# Nanobody substitutions against an integron-associated effector binding protein

Target sequence: MKFSIMATERTNNFTDPAIQAKITGLWEKNSEAVKKAAEKGTVIACVYHEYESNYQGDYAVSLCFEETEQADFDTEKYTWKKYPIDRRDAQGILTTWRQIWSEEENQQLQRRYSFDFEQYAPDGEVTIFIAIAESDKEQLFS

Starting nanobody sequence: QVQLVESGGGLVQAEGSLRLSCLVSGDMFSLFTVGWYRQAPGKQREFVARISRTGSTDYADSVRGRFTISKDNSKKTLYLQMGSLQPEDTAVYYCRLSGPVDYWGQGTQVTVSS

Here is the predicted structure of the unmutated complex.
């Protein structure tokens, strides 16, 4: 799947008091384009990229639309772990990110930090996709 | 900026009915799932009902058959028709827009007396 950037913000999960306003602004300022994409059955993504470090550092978050030809992101280049969002959970997206961070801290998940994304499917389902690293294959033969 | 304002709460006798409304500002109302949650004193906030962008509905088992969720995209308004109310339905009711971040209203109190 290929995504093209519509708009971008730079933020931090823990130190930016404007993070909600920035993320809201990505969608509100581009709401006409979002409506048109949704009407066509286009997948919409929120892509997290250009990480300064890990989930504690600064990063870019971009509103993206599925494309067929040109791409800023290509999901076929990486391997993904999928985290479906429970839409009944009052804090489903946030709860899922906290679970991802916990798995990473407990070394149950090795993140690549290339890019990660929230996929907003036309049917209203939301899934977080985390780019994963292969098992540590350090030079055992060097 | 997205704002959600609930109304229609109040005091009602058991077996009574209420209709809650939630007015949502901005263009995101028709794009995302909207729903109702409630929080009784000393409890965690719990799911009540949701309606997807395409009109698919889902209900908590405790309210299925008694409550009906609906929306009007042109008025950007979410509704909850509550029937056969019981004292256990007493809570603050919150509307939610389930977007890229969660948007919540301030809540409206529903009190069901026996």
């Amino acid at each position: 799947m290929k995504f093209s950037i519509m708009a971008t913000e730079r933020t931090n999960n823990f130190t930016d008091p404007a993070i909600q306003a920035k993320i809201t602004g990505l969608w509100e300022k581009n709401s006409e384009a979002v409506k048109k994409a949704a009407e066509k059955g286009t997948v919409i993504a929120c892509v997290y990229h250009e990480y300064e470090s890990n989930y504690q550092g600064d990063y870019a978050v971009s509103l993206c639309f599925e494309e067929t030809e040109q791409a800023d992101f290509d999901t076929e280049k990486y391997t993904w772990k999928k985290y479906p969002i429970d839409r009944r959970d009052a804090q489903g997206i946030l709860t899922t990110w906290r679970q991802i961070w916990s798995e990473e801290e407990n070394q149950q998940l090795q993140r690549r930090y290339s890019f990660d994304f929230e996929q907003y499917a036309p049917d209203g389902e939301v899934t977080i996709f985390i780019a994963i690293a292969e098992s540590d294959k350090e030079q055992l033969f060097s | 900026q997205v704002q959600l304002v609930e109304s229609g709460g109040g005091l009602v006798q058991a077996e009574g009915s209420l209709r809650l409304s939630c007015l949502v500002s901005g263009d995101m109302f028709s794009l995302f799932t909207v729903g109702w949650y409630r929080q009784a004193p000393g409890k965690q906030r719990e799911f009540v009902a949701r309606i997807s962008r395409t009109g698919s509905t889902d209900y908590a088992d405790s309210v299925r058959g008694r409550f009906t969720i609906s929306k009007d995209n042109s008025k950007k308004t979410l509704y909850l028709q509550m029937g056969s109310l019981q004292p256990e339905d007493t809570a603050v009711y919150y509307c939610r827009l389930s977007g890229p971040v969660d948007y919540w209203g301030q809540g409206t109190q529903v009190t069901v007396s026996s």

The target was an integron-associated effector binding protein domain-containing protein from Bacilli, and the sequence may represent just one domain of it. The site included a helical surface bearing target I23, T24, W27, S31 and K35, a loop from R87 to Q91, and the region around Y120 and P122. The nanobody's CDR1 and much of CDR3 faced the helical surface, while CDR2 and several framework residues met the loop.

Nothing here was measured: the structures were computed, and every effect on binding reflects how a structure prediction model judged the interface. Residues are numbered sequentially along each chain, without an antibody numbering scheme. Each variant carried one nanobody substitution and was compared with the parent sequence, meaning the best design up to that point.

## Variant 1: R96M

R96M in CDR3 left predicted binding about the same. The arginine had hydrogen-bonded to the backbone of target D89 and A90 and rested against A90. Methionine is similarly long but cannot donate those bonds. The variant could not be placed on the target with confidence, so the contacts did not explain why the loss was tolerated. R96 was kept.

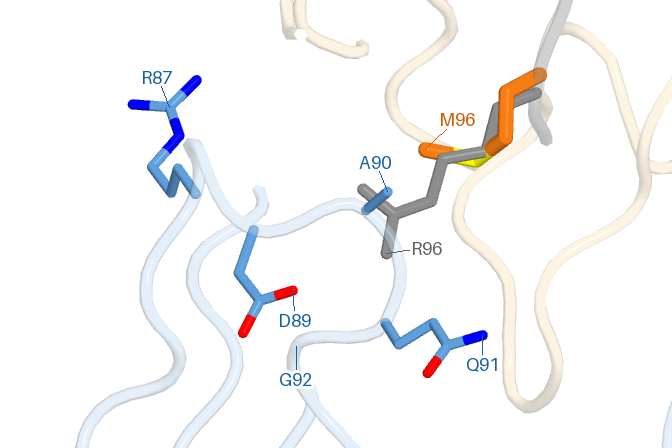
R96M near target D89 and A90, with the old side chain in gray, the new one in orange and target residues in blue. Each close-up shows one of several predicted models, with close polar atoms joined by dashes; the description keeps to bonds found in a majority of the models.

## Variant 2: P100L

Predicted binding was weaker with P100L, also in CDR3. The proline had lain against target I23 and W27, whereas the leucine variant had no reliable modelled position. Both residues are nonpolar, so proline's compact ring or its restraint on the loop backbone may have been what mattered. The parent sequence was unchanged.

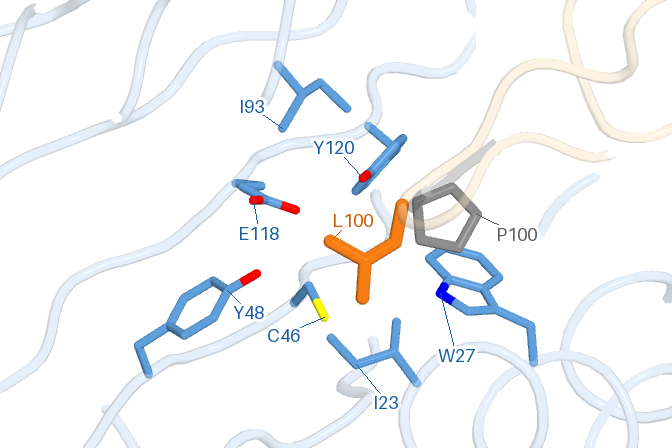
P100L with target I23, W27, I93 and Y120 among the surrounding residues.

## Variant 3: F32Y

The CDR1 substitution F32Y weakened predicted binding. Phenylalanine had nestled against two target aromatics, W27 and Y120. Tyrosine adds only a hydroxyl, which may have been hard to fit or to hydrogen-bond in that space, although the variant's placement was too uncertain to show this. F32 stayed.

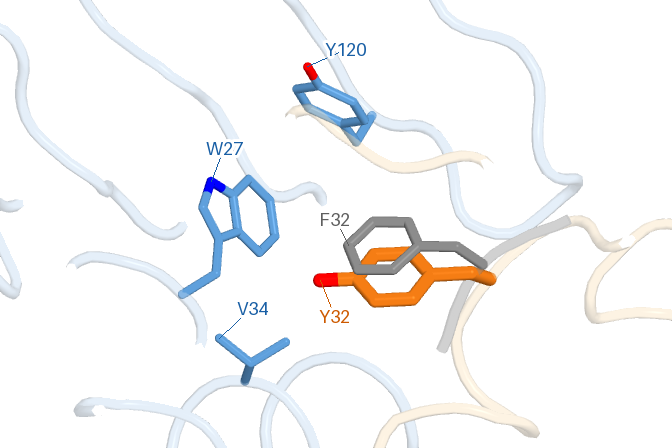
F32Y beside target W27, V34 and Y120.

## Variant 4: R53D

Reversing a CDR2 charge with R53D made little difference to predicted binding. Arginine had donated a hydrogen bond to the backbone of target P122, while the short aspartate made no consistent contact. Nanobody D27 also lost its salt bridge to target K35, and nanobody V101 its contact with target I23. These interactions appeared dispensable in this design, but the substitution brought no gain and was dropped.

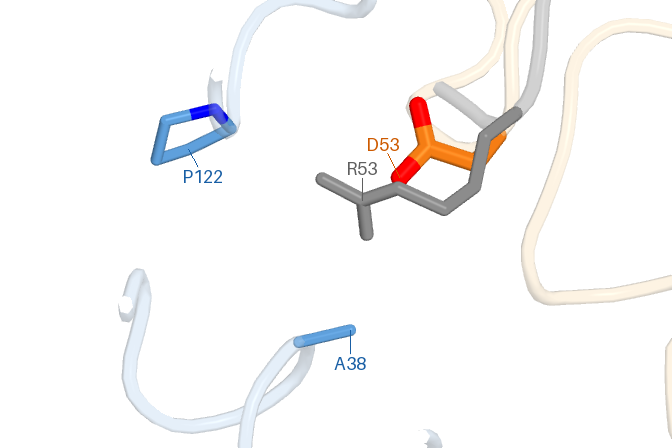
R53D near target A38 and P122.

## Variant 5: Y103W

Y103W in CDR3 made predicted binding stronger. Tyrosine had both touched and hydrogen-bonded to target T24, and tryptophan kept the contact without the bond. Elsewhere, nanobody M28 reached target S31, and nanobody R53 met target A38 and bonded to its backbone. The salt bridge from nanobody D27 to target K35 disappeared, as did the contact of nanobody P100 with target I23.

The broader ring may have settled the nanobody differently against the helical surface, though no single contact clearly accounted for the gain. This variant became the parent sequence.

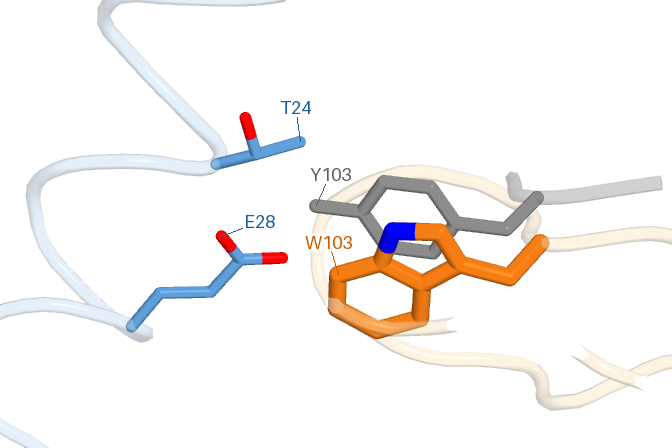
Y103W beside target T24 and E28.

## Variant 6: R50Y

With R50Y in CDR2, predicted binding was much stronger. The nanobody's arginine had pressed against target R87, putting two positive charges close together. Tyrosine preserved that contact with a neutral ring, and nanobody framework residue Y37 gained a hydrogen bond to the backbone of target R88.

Relief of charge repulsion was the likely reason, and an aromatic face is also a good partner for an arginine side chain. Y50 was carried forward alongside W103.

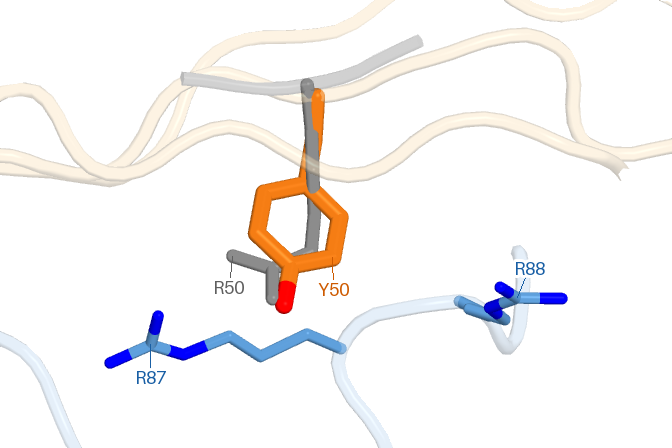
R50Y next to target R87 and R88.

## Variant 7: V101I

Predicted binding hardly moved with V101I. In the parent sequence, this CDR3 valine sat against target Q20, I23 and T24. Isoleucine only grazed the same residues despite its extra carbon. Either branched nonpolar side chain seemed acceptable here, with no benefit from the added size, and valine was retained.

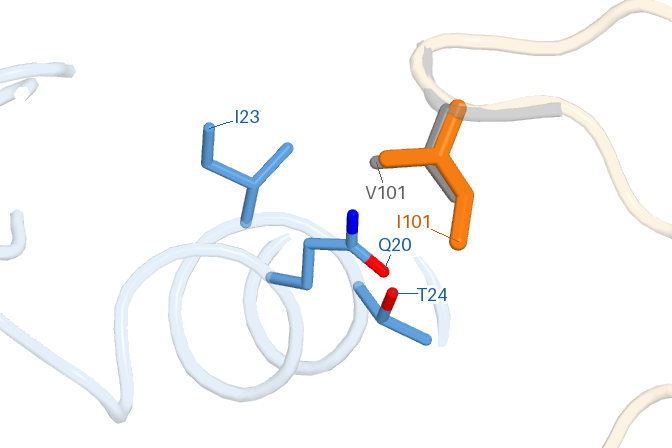
V101I facing target Q20, I23 and T24.

## Variant 8: L31Q

L31Q in CDR1 led to weaker predicted binding. Leucine and glutamine both made only light contact with target V34, K35 and A38, so the local contacts explained little. Farther away, nanobody M28 lost its contact with target E28, and nanobody R53 lost its bond to the backbone of target A38. A polar amide may have seated CDR1 less well on this partly nonpolar patch. The parent sequence kept L31.

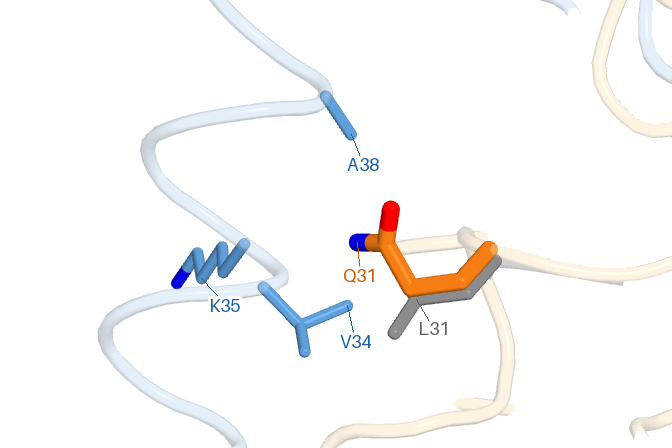
L31Q near target V34, K35 and A38.

## Variant 9: F32L

F32L made predicted binding much weaker. Where the CDR1 phenylalanine had engaged target W27 and Y120, leucine found no lasting contact. The hydrogen bond from nanobody Y37 to the backbone of target R88 was lost too.

Taken with F32Y, this suggested a close fit for phenylalanine: leucine lacked the flat ring, and tyrosine had the ring but added a polar tip. The substitution was discarded.

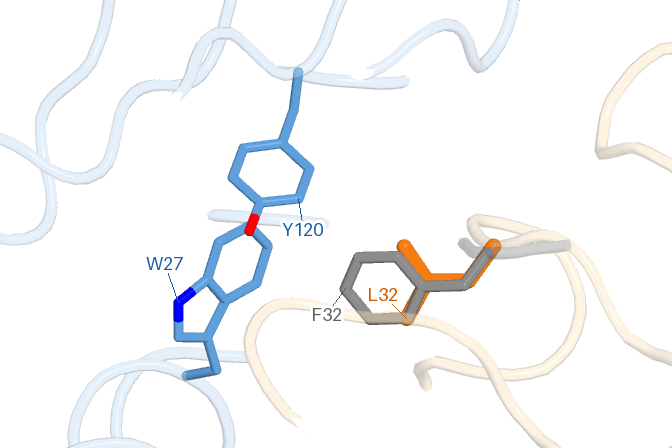
F32L beside target W27 and Y120.

## Variant 10: P100L

Introduced into the parent sequence carrying Y50 and W103, P100L gave much weaker predicted binding. The proline now leaned on target W27 alone, yet replacing it again left the complex without a dependable arrangement. The same direction of change in two backgrounds supported the inference that proline contributed through its shape or rigidity. P100 remained.

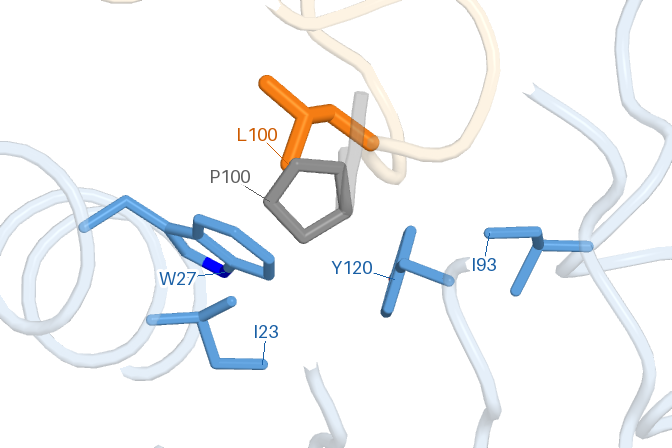
P100L among target I23, W27, I93 and Y120.

## Variant 11: V101R

Predicted binding weakened with V101R. The CDR3 arginine still lay against target Q20 and I23 but gave up valine's contact with T24, and nanobody R53 no longer bonded to the backbone of target A38. Since isoleucine had been tolerated, the trouble was probably a long, charged side chain that gained no salt bridge beside the nonpolar I23. The variant was not kept.

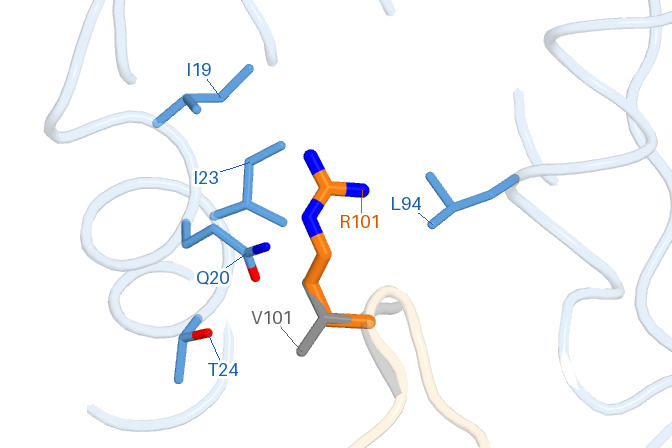
V101R near target I19, Q20, I23, T24 and L94.

## Variant 12: T33D

The CDR1 substitution T33D strengthened predicted binding. Threonine had only brushed target R87 and G124, whereas aspartate formed a salt bridge with R87. No other contact changes were noted, making the charge pair the likely source of the gain.

Target R87 now had a neutral ring at nanobody position 50 and an opposite charge at position 33. D33 joined Y50 and W103 in the parent sequence.

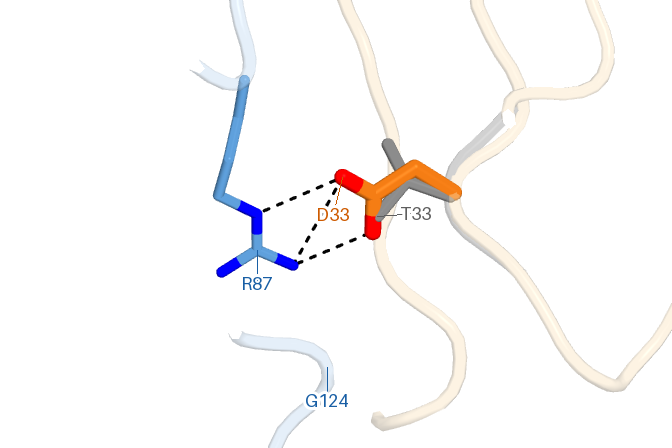
T33D beside target R87 and G124.

## Variant 13: D33Y

Replacing that aspartate through D33Y made predicted binding weaker. Tyrosine hydrogen-bonded to target R87 and E125 and lay against R87 and G124, but it could not form the salt bridge. Its wider reach apparently did not make up for the missing charge, which agreed with aspartate's advantage over neutral threonine. D33 was retained.

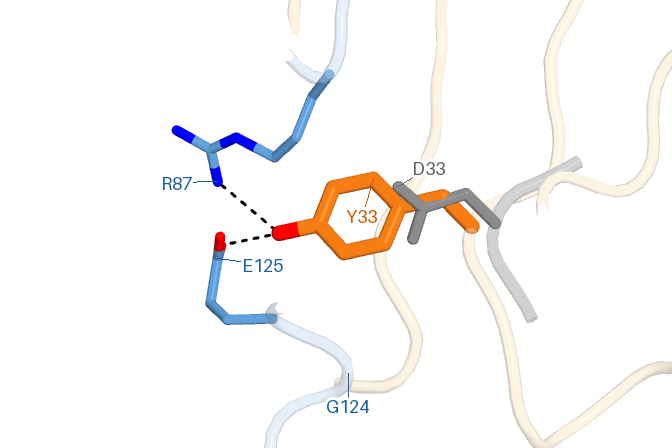
D33Y near target R87, G124 and E125.

## Variant 14: T54V

T54V in CDR2 had no clear effect on predicted binding. Threonine and valine have nearly the same shape, and both rested against target D123. Exchanging the hydroxyl for a methyl group therefore seemed to matter little at this contact. The parent sequence kept its threonine.

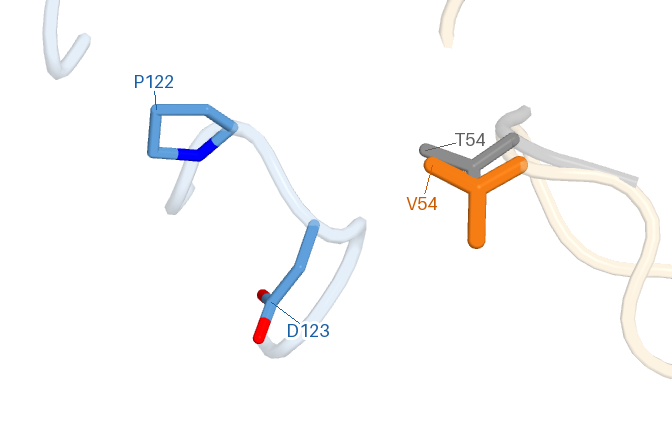
T54V next to target P122 and D123.

## Variant 15: Y50W

Predicted binding was essentially unchanged by Y50W. Tryptophan lay against target R87 as the CDR2 tyrosine had. This fitted the reading of R50Y, in which the gain came from exchanging a positive side chain for a neutral aromatic one, with ring size and the hydroxyl apparently secondary. Y50 stayed.

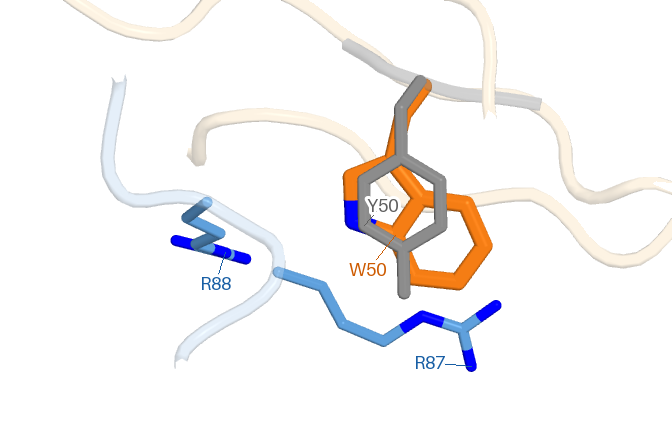
Y50W beside target R87 and R88.

## Variant 16: R96N

R96N in CDR3 produced weaker predicted binding. Asparagine still touched target A90 but lost arginine's hydrogen bonds to the backbone of D89 and A90. Nanobody D102 and W103 gained hydrogen bonds to target Q91 and T24, respectively, and nanobody L31 reached target S31, while nanobody V101 lost touch with target T24.

The missing backbone bonds were not a sufficient explanation, because methionine could not make them either and had been tolerated. Side-chain length may have mattered, although R96M was tested in an earlier parent sequence and its geometry was uncertain. R96 was kept.

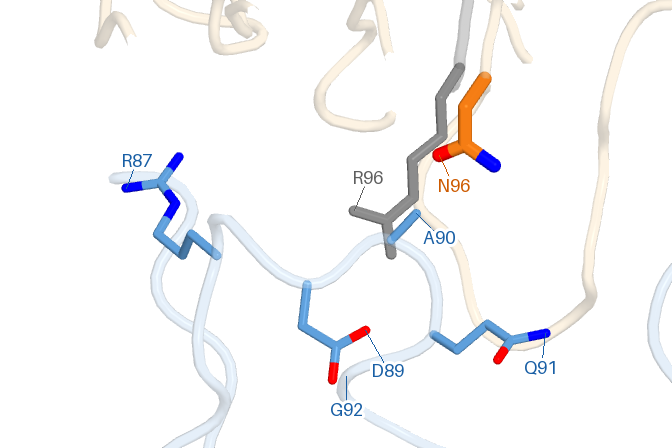
R96N near target R87, D89, A90 and Q91.

## Variant 17: M28W

M28W in CDR1 left predicted binding at about the parent's level. Methionine had contacted target W27 and S31, and tryptophan extended this to E28 and V34. The helical surface had room for the larger ring, but covering more of it brought no evident benefit. The substitution was not adopted.

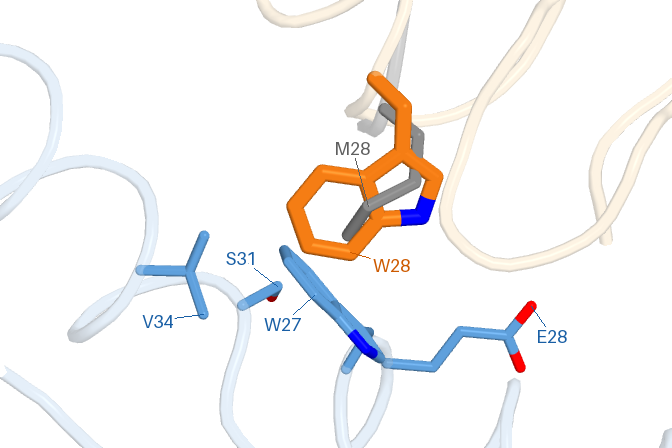
M28W against target W27, E28, S31 and V34.

## The final design

Final nanobody sequence: QVQLVESGGGLVQAEGSLRLSCLVSGDMFSLFDVGWYRQAPGKQREFVAYISRTGSTDYADSVRGRFTISKDNSKKTLYLQMGSLQPEDTAVYYCRLSGPVDWWGQGTQVTVSS

The best design overall carried T33D, R50Y and Y103W. Its predicted binding was much stronger than that of the starting nanobody, and its interface was modelled with confidence.

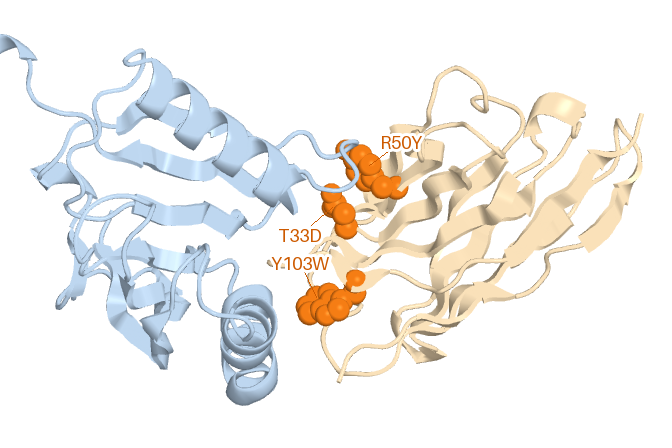
The final complex, with the target in pale blue, the nanobody in pale orange and the side chains changed by T33D, R50Y and Y103W as orange spheres.

## What the predictions favored at this site

At the target's positively charged loop, the predictions favored neutral aromatic and acidic partners. Target R87 was best served by tyrosine or tryptophan at nanobody position 50 and aspartate at 33. Nanobody Y37, F47, D58, Y59 and W104 held the neighboring target R88 and A90 in the final model, but were never varied. Nanobody R64 remained close to the like charge of target R88, an untested echo of the situation at position 50. At nanobody position 96, a long side chain appeared preferable, on limited evidence.

Around target W27, shape seemed to count for more than general hydrophobicity, with nanobody F32 and P100 favored over every replacement tried. Along the rest of the helical surface, the predictions preferred tryptophan at nanobody position 103, valine or isoleucine at 101, and leucine over glutamine at 31. Nanobody positions 28, 53 and 54 tolerated the alternatives tested.

The predictions argued against placing arginine opposite target R87 or at nanobody position 101, disturbing nanobody F32 or P100, and trading the salt bridge of nanobody D33 for a larger set of uncharged contacts.